# Editing an antibody Fv against a MarR family regulator

The target was a DNA-binding transcriptional regulator of the MarR family, from Sphingomonadales.

Target sequence: MSDASLSGWMRALVGYVRSGEPDLTNRQMALLMIVYLTPGPHTVRGLARVLGVSKPVVTRALNTLGALGYLRRERDQDDRRNVFVVRTSSGADFLEGFKRNIRGSERGGDRDPDRRPALGQLAHAHR

Starting antibody Fv: VH: EVQLVQSGAEVKKPGESLKISCKGSGYSSIYSIDGWVRQMPGKGLEWMGIIELDDSVKRYSPSFQGQVTISADKSISTAYLQWSSLKASDTAMYYCARWGIIGDPGPFWGQGTLVTVSS VL: DIQMTQSPSSLSASVGDRVTITCRASQSIYSLINWYQQKPGKAPKLLIYATDSLASGVPSRFSGSGSGTDFTLTISSLQPEDFATYYCQQDMTVPYTFGQGTKVEVK

Predicted starting complex, target first:
Amino acid sequence: MSDASLSGWMRALVGYVRSGEPDLTNRQMALLMIVYLTPGPHTVRGLARVLGVSKPVVTRALNTLGALGYLRRERDQDDRRNVFVVRTSSGADFLEGFKRNIRGSERGGDRDPDRRPALGQLAHAHR
Amino acid sequence: EVQLVQSGAEVKKPGESLKISCKGSGYSSIYSIDGWVRQMPGKGLEWMGIIELDDSVKRYSPSFQGQVTISADKSISTAYLQWSSLKASDTAMYYCARWGIIGDPGPFWGQGTLVTVSS
Amino acid sequence: DIQMTQSPSSLSASVGDRVTITCRASQSIYSLINWYQQKPGKAPKLLIYATDSLASGVPSRFSGSGSGTDFTLTISSLQPEDFATYYCQQDMTVPYTFGQGTKVEVK
């Protein structure tokens, strides 16, 4: 892994921490990204398998993400044993803000960190 | 390297049944999602449905609900698309696409299966 | 169901041209749109996901923009290998509908 890649990741994380957005655990962030960046259906059972954790661990993460408005749960009408995890406008906005922060970290060279947008706060000046 | 190999081209008569397959190789994920896409001659892409291979949880486009059956056998990394009674309007190219959850976000595509239904 | 309407249905262009293809969703899909390239006799190839994220190995001359209902695929300087048909697809909710396609042809 090049120093540029690791430094870029560091800058993205620092920008995220500085944004004032909720500080998601790695597990919560991974779960959120899977739901938004891969096709469905997303079920509690499937997400537990992907993350290598128990269903109760996924449910706890979904409770937190749900309380933040970033995900929602729906029961599968065709098989009530399945609980689908579905996207929301707030979750999409949060990840758009996070994506902007990643892009800011990839530019390098720019010596004005206050120009970086806050996660979840699209197109805001932050000086 | 992940590869998806679809079953060979089919020439059928209306009313016949058909089951085509999409087999993955070089794929070690225990969580796989397979999608099916139809492309009629000279036309665009149509999303047919999707299946999660481990638990066989599936969703269909309303246009294809009741017209086809999507199924899977996870033990051989294979998804299937099946008709109980083909129509001439089923003449098309059928693609499968399969996703890994982590890594390259692009789907892996099968080569397509041409289905020709004519009297 | 969410309908995806692409414009134009076809266009003629020369190598070096800037090409812009638009896609309109019948309701908000936020940023959950994909763009695909398809050449004759080949499976589609993912170019862009989540509005503006380039898929692995896709040249930087491809870019995406938009939000809500209106989205754009841009090729900044068309190359010979870019003559193909392009499709948008929403992946906000099932069914994950495609646009009808835009054929980019040699002028």
């Amino acid at each position: 892994m090049s120093d540029a890649s690791l430094s870029g990741w560091m800058r993205a994380l620092v920008g995220y921490v500085r944004s004032g957005e909720p500080d998601l655990t790695n597990r919560q962030m991974a779960l959120l990204m899977i739901v938004y960046l891969t096709p469905g259906p997303h079920t509690v059972r499937g997400l537990a398998r992907v993350l290598g954790v128990s269903k109760p661990v996924v449910t706890r993460a979904l409770n937190t993400l749900g309380a933040l408005g970033y995900l929602r749960r729906e029961r599968d009408q065709d098989d009530r044993r399945n609980v689908f995890v579905v996207r929301t406008s707030s979750g999409a906005d949060f990840l758009e803000g996070f994506k902007r922060n990643i892009r800011g970290s990839e530019r390098g060279g720019d010596r004005d960190p206050d120009r970086r947008p806050a996660l979840g706060q699209l197109a805001h000046a932050h000086r | 390297e992940v590869q998806l190999v679809q079953s060979g081209a089919e020439v059928k008569k209306p009313g016949e049944s058909l089951k085509i397959s999409c087999k993955g190789s070089g794929y070690s994920s225990i969580y796989s999602i397979d999608g099916w896409v139809r492309q009629m001659p000279g036309k665009g892409l149509e999303w047919m449905g999707i299946i999660e291979l481990d638990d066989s949880v599936k969703r269909y486009s309303p246009s294809f609900q009741g017209q086809v059956t999507i199924s899977a056998d996870k033990s051989i990394s294979t998804a299937y698309l099946q008709w109980s009674s083909l129509k001439a309007s089923d003449t098309a190219m059928y693609y499968c696409a399969r996703w890994g959850i982590i890594g390259d976000p692009g789907p892996f595509w099968g080569q397509g299966t041409l289905v020709t239904v004519s009297s | 169901d969410i309908q995806m309407t692409q414009s134009p249905s076809s266009l003629s262009a020369s190598v070096g041209d800037r090409v812009t293809i638009t896609c309109r969703a019948s309701q908000s899909i936020y940023s959950l749109i994909n763009w695909y390239q398809q050449k004759p006799g080949k499976a589609p190839k993912l170019l862009i996901y989540a509005t503006d994220s380039l898929a692995s190995g896709v040249p930087s001359r491809f870019s995406g923009s938009g939000s809500g209902t209106d989205f754009t695929l841009t090729i900044s300087s068309l190359q010979p290998e870019d003559f193909a048909t392009y499709y948008c697809q929403q992946d906000m909710t099932v069914p994950y509908t495609f646009g009808q396609g835009t054929k980019v042809e040699v002028k």

The site centred on a target loop, Thr38 to Pro41. The heavy chain covered this loop and the adjoining helix bearing Arg45, Arg49 and Val50. The light chain met Tyr36, Arg87 and the helix running from Ser89 to Arg103.

Numbering is sequential along each chain. Binder residues are labelled heavy or light, and all others belong to the target. Every structure, gain, loss and tie here was computed rather than measured. Each mutant was made from the template, the best design up to that point.

## Heavy W99Y and light D52S

This variant showed poorer predicted binding. In the template, heavy Trp99 rested on Pro39, while light Asp52 formed salt bridges with Lys99 and Arg103 despite lying near the like-charged Glu96. The mutant could not be placed reliably on the target. Either the smaller ring or the missing charge might have been responsible, and both edits were discarded.

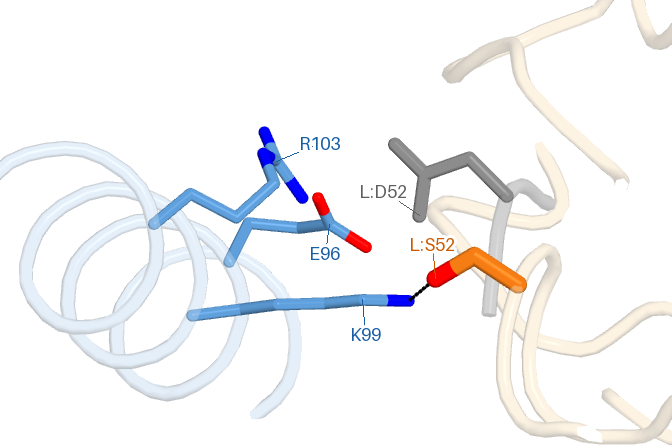
Light D52S with target Glu96, Lys99 and Arg103; close-ups show the old side chain in gray, the new one in orange and target residues in blue. Throughout, dashed lines are the polar contacts of just the one model drawn; the text follows the consensus of the predictions, so the two can differ.

## Light L32F and light D52S

This form was predicted to grip the target about as tightly as the template. Light Leu32 had touched Tyr36 and Arg87, whereas phenylalanine kept only Tyr36. Light Ser52 made no lasting contact, light Asp91 lost its salt bridge to Arg87, and heavy Val57 gained Thr43. Packing may have offset the lost charge pairs. The template stayed.

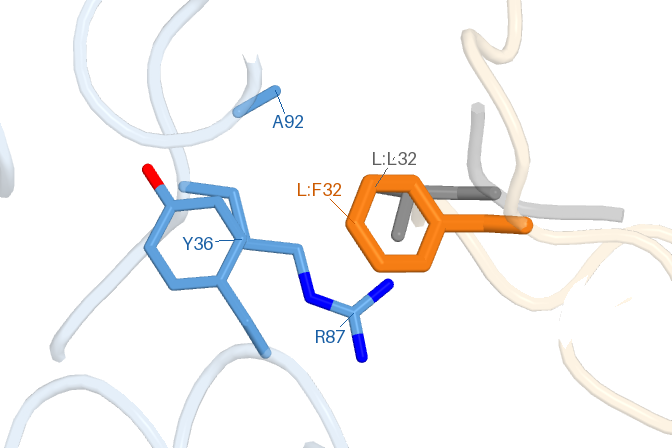
Light L32F with target Tyr36, Arg87 and Ala92.

## Light T93R

Versus the template, light T93R was predicted to bind worse. The CDR-L3 threonine had no stable contact, and the mutant gave no dependable pose, so contacts did not explain the decline. Threonine was kept.

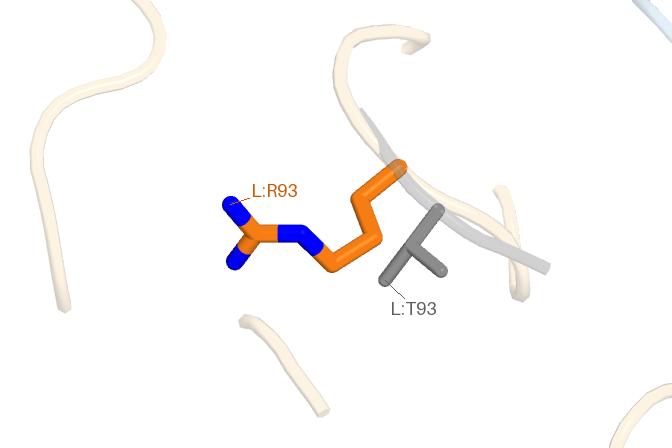
Light T93R, with no target residue near enough to draw.

## Heavy R59W and light Y49I

This variant showed poorer computed binding. Heavy Arg59 had lain against Phe84, and light Tyr49, in the framework, had grazed Leu37. The mutant's placement was uncertain. A rigid indole may have fitted less well than a flexible arginine, but the edits were not separated, and neither was kept.

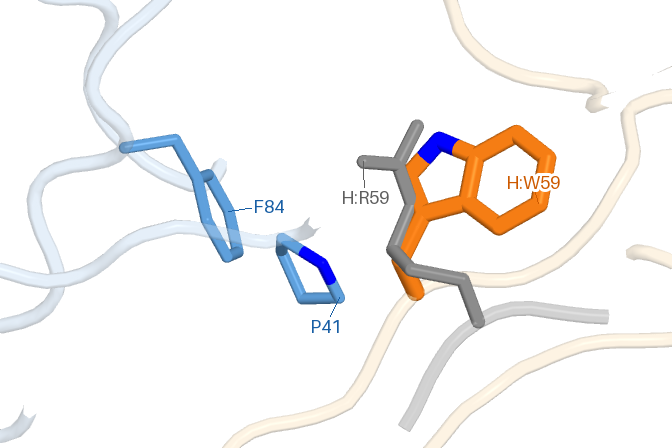
Heavy R59W with target Pro41 and Phe84.

## Heavy D54N and light L32V

This form gripped the target about as tightly in the model. Neutral heavy Asn54 still leaned on Arg49 but gave up the aspartate's salt bridge. The shorter light Val32 lost Tyr36 and only brushed Arg87, while heavy Val57 picked up Thr43. The tie suggested that this salt bridge was dispensable. The template was unchanged.

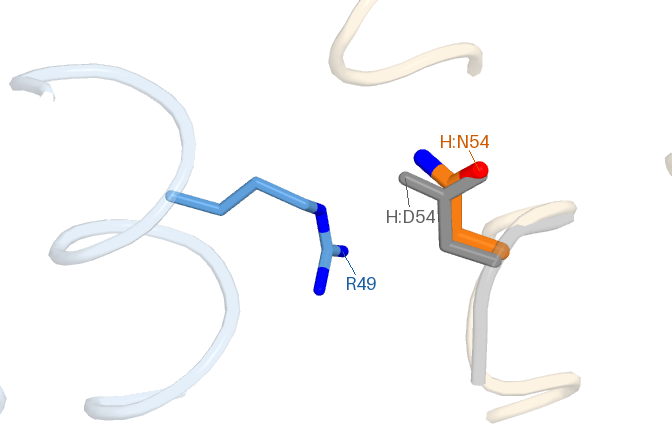
Heavy D54N with target Arg49.

## Light L32Y and light M92F

Versus the template, this mutant was predicted to bind better. Light Tyr32 packed against Tyr36 and hydrogen-bonded to its backbone, which leucine, phenylalanine and valine side chains cannot do. Light Phe92 preserved methionine's contact with Arg87, reached Ala92, and added a backbone hydrogen bond to Arg87.

The pose shifted, bringing heavy Glu52 onto Pro41, heavy Trp99 onto Arg127 and light Tyr96 onto Pro39. Light Ala50 and light Asp52 lost their bonds to Lys99, and light Asp91 its salt bridge to Arg87. The new packing and hydrogen bonds apparently outweighed these losses, though neither edit could be credited alone. Both entered the template.

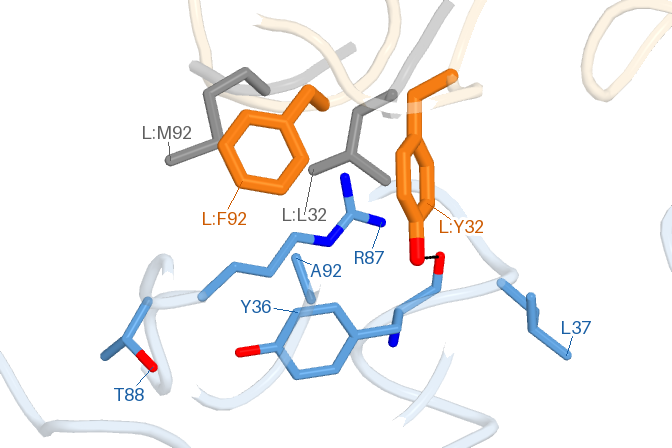
Light L32Y and light M92F with target Tyr36, Leu37, Arg87, Thr88 and Ala92.

## Light S31K

The light S31K variant showed much poorer predicted binding. Light Ser31 had hydrogen-bonded to Glu96 and Lys99, and the mutant yielded no trustworthy pose. A long, positive side chain probably disrupted those bonds and repelled Lys99. Serine stayed.

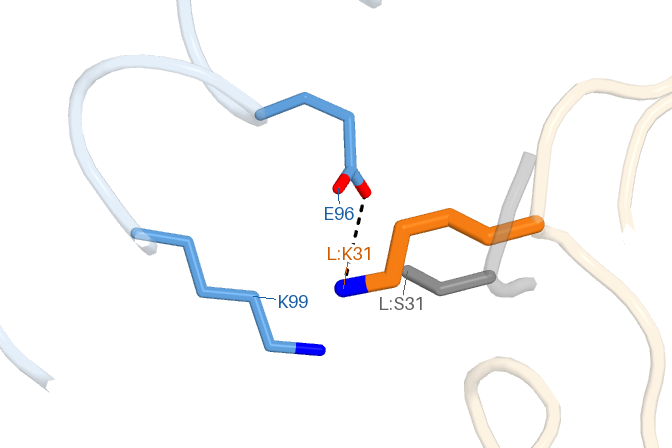
Light S31K with target Glu96 and Lys99.

## Heavy I51F

The heavy I51F form was expected to grip the target less tightly. Heavy Ile51 had only skimmed Pro41, and the mutant could not be positioned with confidence. The larger ring may have disturbed CDR-H2, where neighbouring residues made firmer contacts. The edit was dropped.

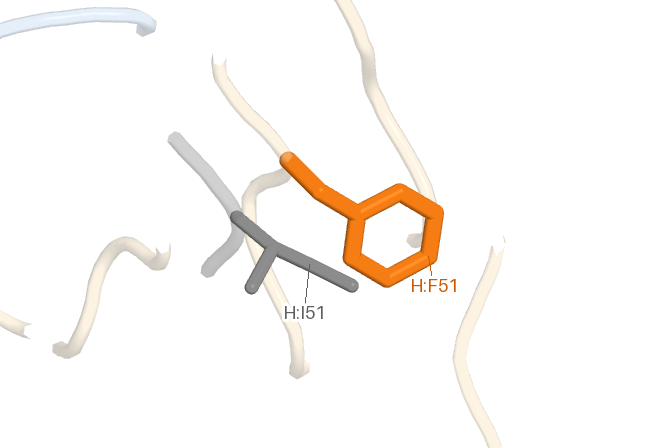
Heavy I51F, with no target residue close enough to show.

## Heavy D104Y

Versus the template, heavy D104Y was computed to bind better. Neither aspartate nor tyrosine touched the target consistently from this CDR-H3 position, so the contacts left the gain unexplained. An effect on loop shape or overall charge was possible. The edit joined the template.

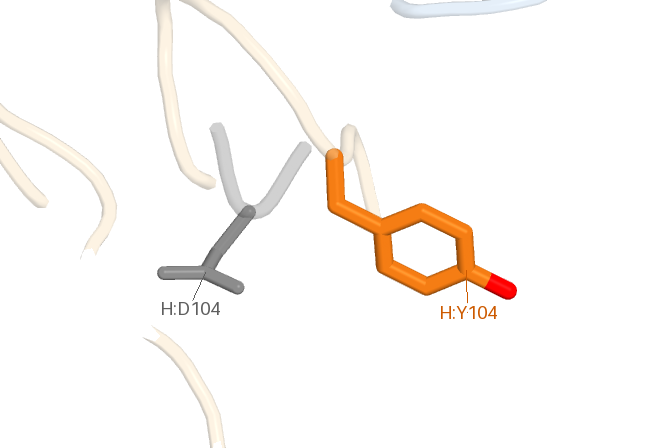
Heavy D104Y, with no target residue within drawing range.

## Heavy D55S and light Y49G

This variant showed poorer modelled binding. Heavy Asp55 had packed against Arg45 and formed salt bridges with Arg45 and Arg49. Light Tyr49 by now lay against Ala123 and His124 in the target's tail. Neither small replacement held a contact, so lost charge pairing, lost packing or both probably mattered. Neither edit was retained.

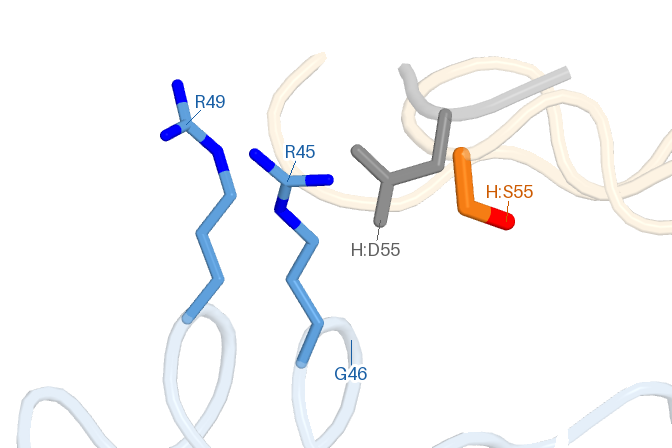
Heavy D55S with target Arg45, Gly46 and Arg49.

## Heavy P105M and heavy G106F

This form was predicted to grip the target far less tightly. Neither original residue had a persistent contact, and the mutant had no reliable pose. Proline restricts a backbone and glycine permits unusual turns, so replacing them plausibly distorted CDR-H3. The template stood.

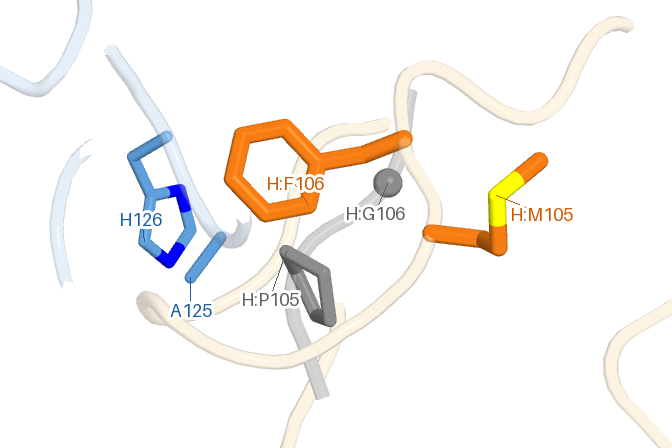
Heavy P105M and heavy G106F laid onto the earlier design's pose, with target Ala125 and His126.

## Heavy I33T and heavy G100A

Versus the template, this mutant was predicted to bind far better. Heavy Thr33 kept isoleucine's packing against Pro39 and added a hydrogen bond to the Gly40 backbone. Threonine, branched like isoleucine but bearing a hydroxyl, seemed well suited to this loop. Heavy Ala100, like the glycine before it, made no steady contact, although it may have stiffened CDR-H3.

Elsewhere, heavy Tyr31 gained a hydrogen bond to His42, heavy Ile101 reached Ile34, and heavy Ile50 moved from Pro39 to Pro41. Heavy Glu52 lost its packing on Pro41, and light Tyr96 its bond to Gly40. The edits were not tested apart, and both were carried forward.

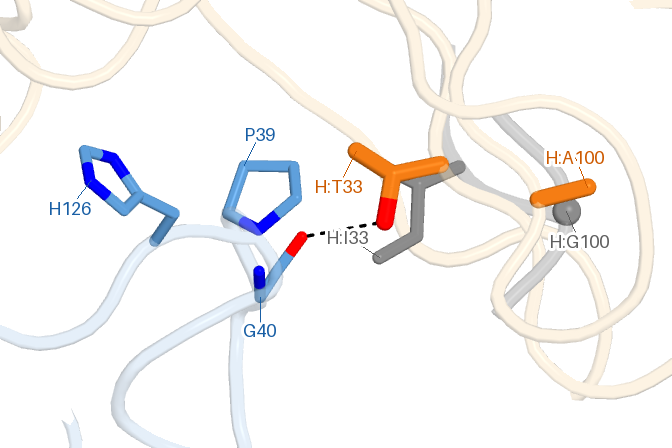
Heavy I33T and heavy G100A with target Pro39, Gly40 and His126.

## Heavy E52S and light D52S

This variant showed poorer predicted binding. Heavy position 52 scarcely met Pro41 with either side chain, whereas light Ser52 lost the salt bridge to Arg103. The binder shifted, and heavy Tyr31 left Ile34 and His42 for Arg49. Because light D52S had also appeared in a neutral mutant, the lost bridge could not take the blame alone. Both edits were set aside.

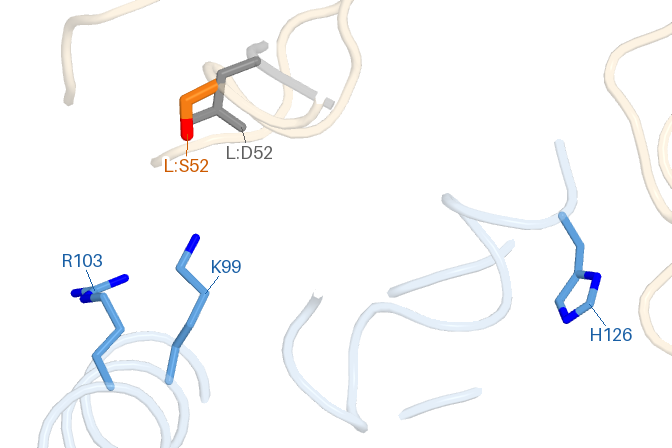
Light D52S with target Lys99, Arg103 and His126.

## Light T93R on the updated template

This form was computed to grip the target far less tightly. Light Thr93 had just reached Arg87, while the arginine sat near the like-charged Arg72. Heavy Thr33 lost Pro39 and Gly40, and heavy Tyr31 lost Ile34. New contacts from heavy Glu52 to Pro41, heavy Trp99 to His126 and light Tyr96 to Gly40 did not compensate. Charge repulsion would fit both results for this edit, which was again discarded.

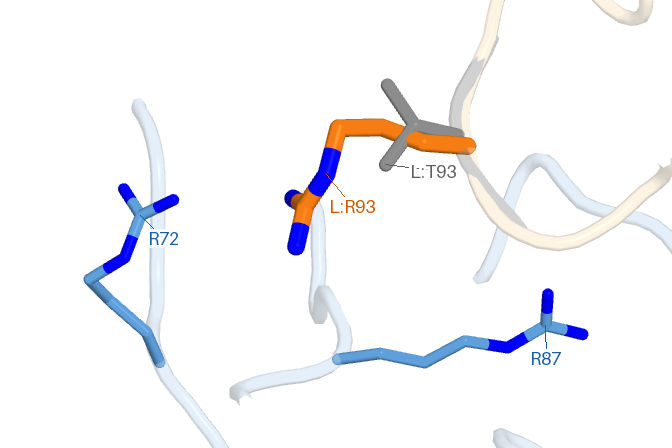
Light T93R with target Arg72 and Arg87.

## Heavy W99Y

Versus the template, heavy W99Y was predicted to bind worse. Tyrosine still met Pro39, but heavy Thr33 lost its packing there and its bond to Gly40, even as heavy Ile50 gained Pro39 and heavy Glu52 gained Pro41. The larger indole probably helped seat the target loop, consistent with the earlier mutant containing this edit. Tryptophan remained.

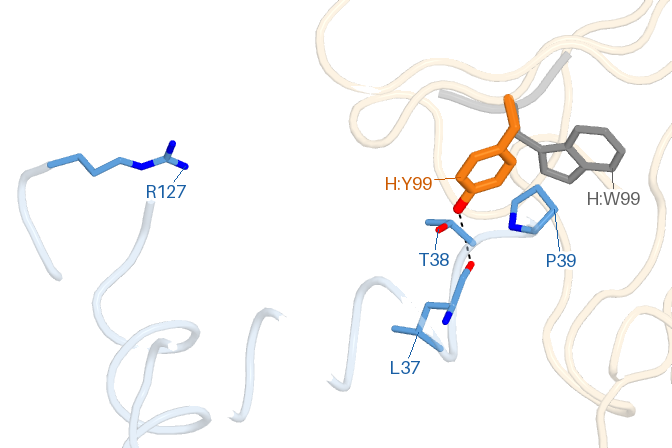
Heavy W99Y with target Leu37, Thr38, Pro39 and Arg127.

## The best design and what the target favored

The best design carried heavy I33T, G100A and D104Y with light L32Y and M92F. Its interface was confidently modelled, and it was predicted to bind far better than the starting Fv.

Final sequence: VH: EVQLVQSGAEVKKPGESLKISCKGSGYSSIYSTDGWVRQMPGKGLEWMGIIELDDSVKRYSPSFQGQVTISADKSISTAYLQWSSLKASDTAMYYCARWAIIGYPGPFWGQGTLVTVSS VL: DIQMTQSPSSLSASVGDRVTITCRASQSIYSYINWYQQKPGKAPKLLIYATDSLASGVPSRFSGSGSGTDFTLTISSLQPEDFATYYCQQDFTVPYTFGQGTKVEVK

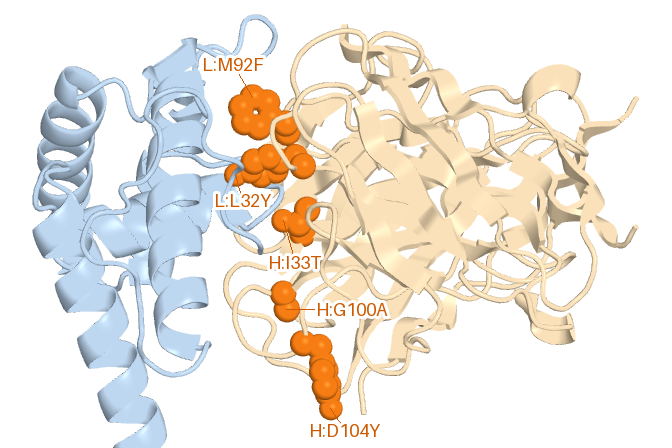
The whole final complex, with the target in pale blue, the binder in pale orange and side chains that differ from the start as orange spheres.

The predictions favored close packing combined with hydrogen bonds to the target's backbone. Around Pro39 and Gly40, this meant a small hydroxyl side chain at heavy 33, tryptophan at heavy 99 and tyrosine at light 96, with heavy Tyr31 and heavy Ile101 covering Ile34 and Val50. Near Tyr36 and Arg87, they favored the aromatic pair of light Tyr32 and light Phe92.

Acidic residues at heavy 55 and light 52 faced target arginines and seemed worth keeping, though neither was tested alone, while the charge at heavy 54 appeared optional. Tyrosine was preferred to aspartate at heavy 104 without an evident contact. The predictions disfavored positive charge at light 31 or 93, a smaller ring at heavy 99, extra bulk at heavy 51, and large replacements for the proline and glycine pair in CDR-H3.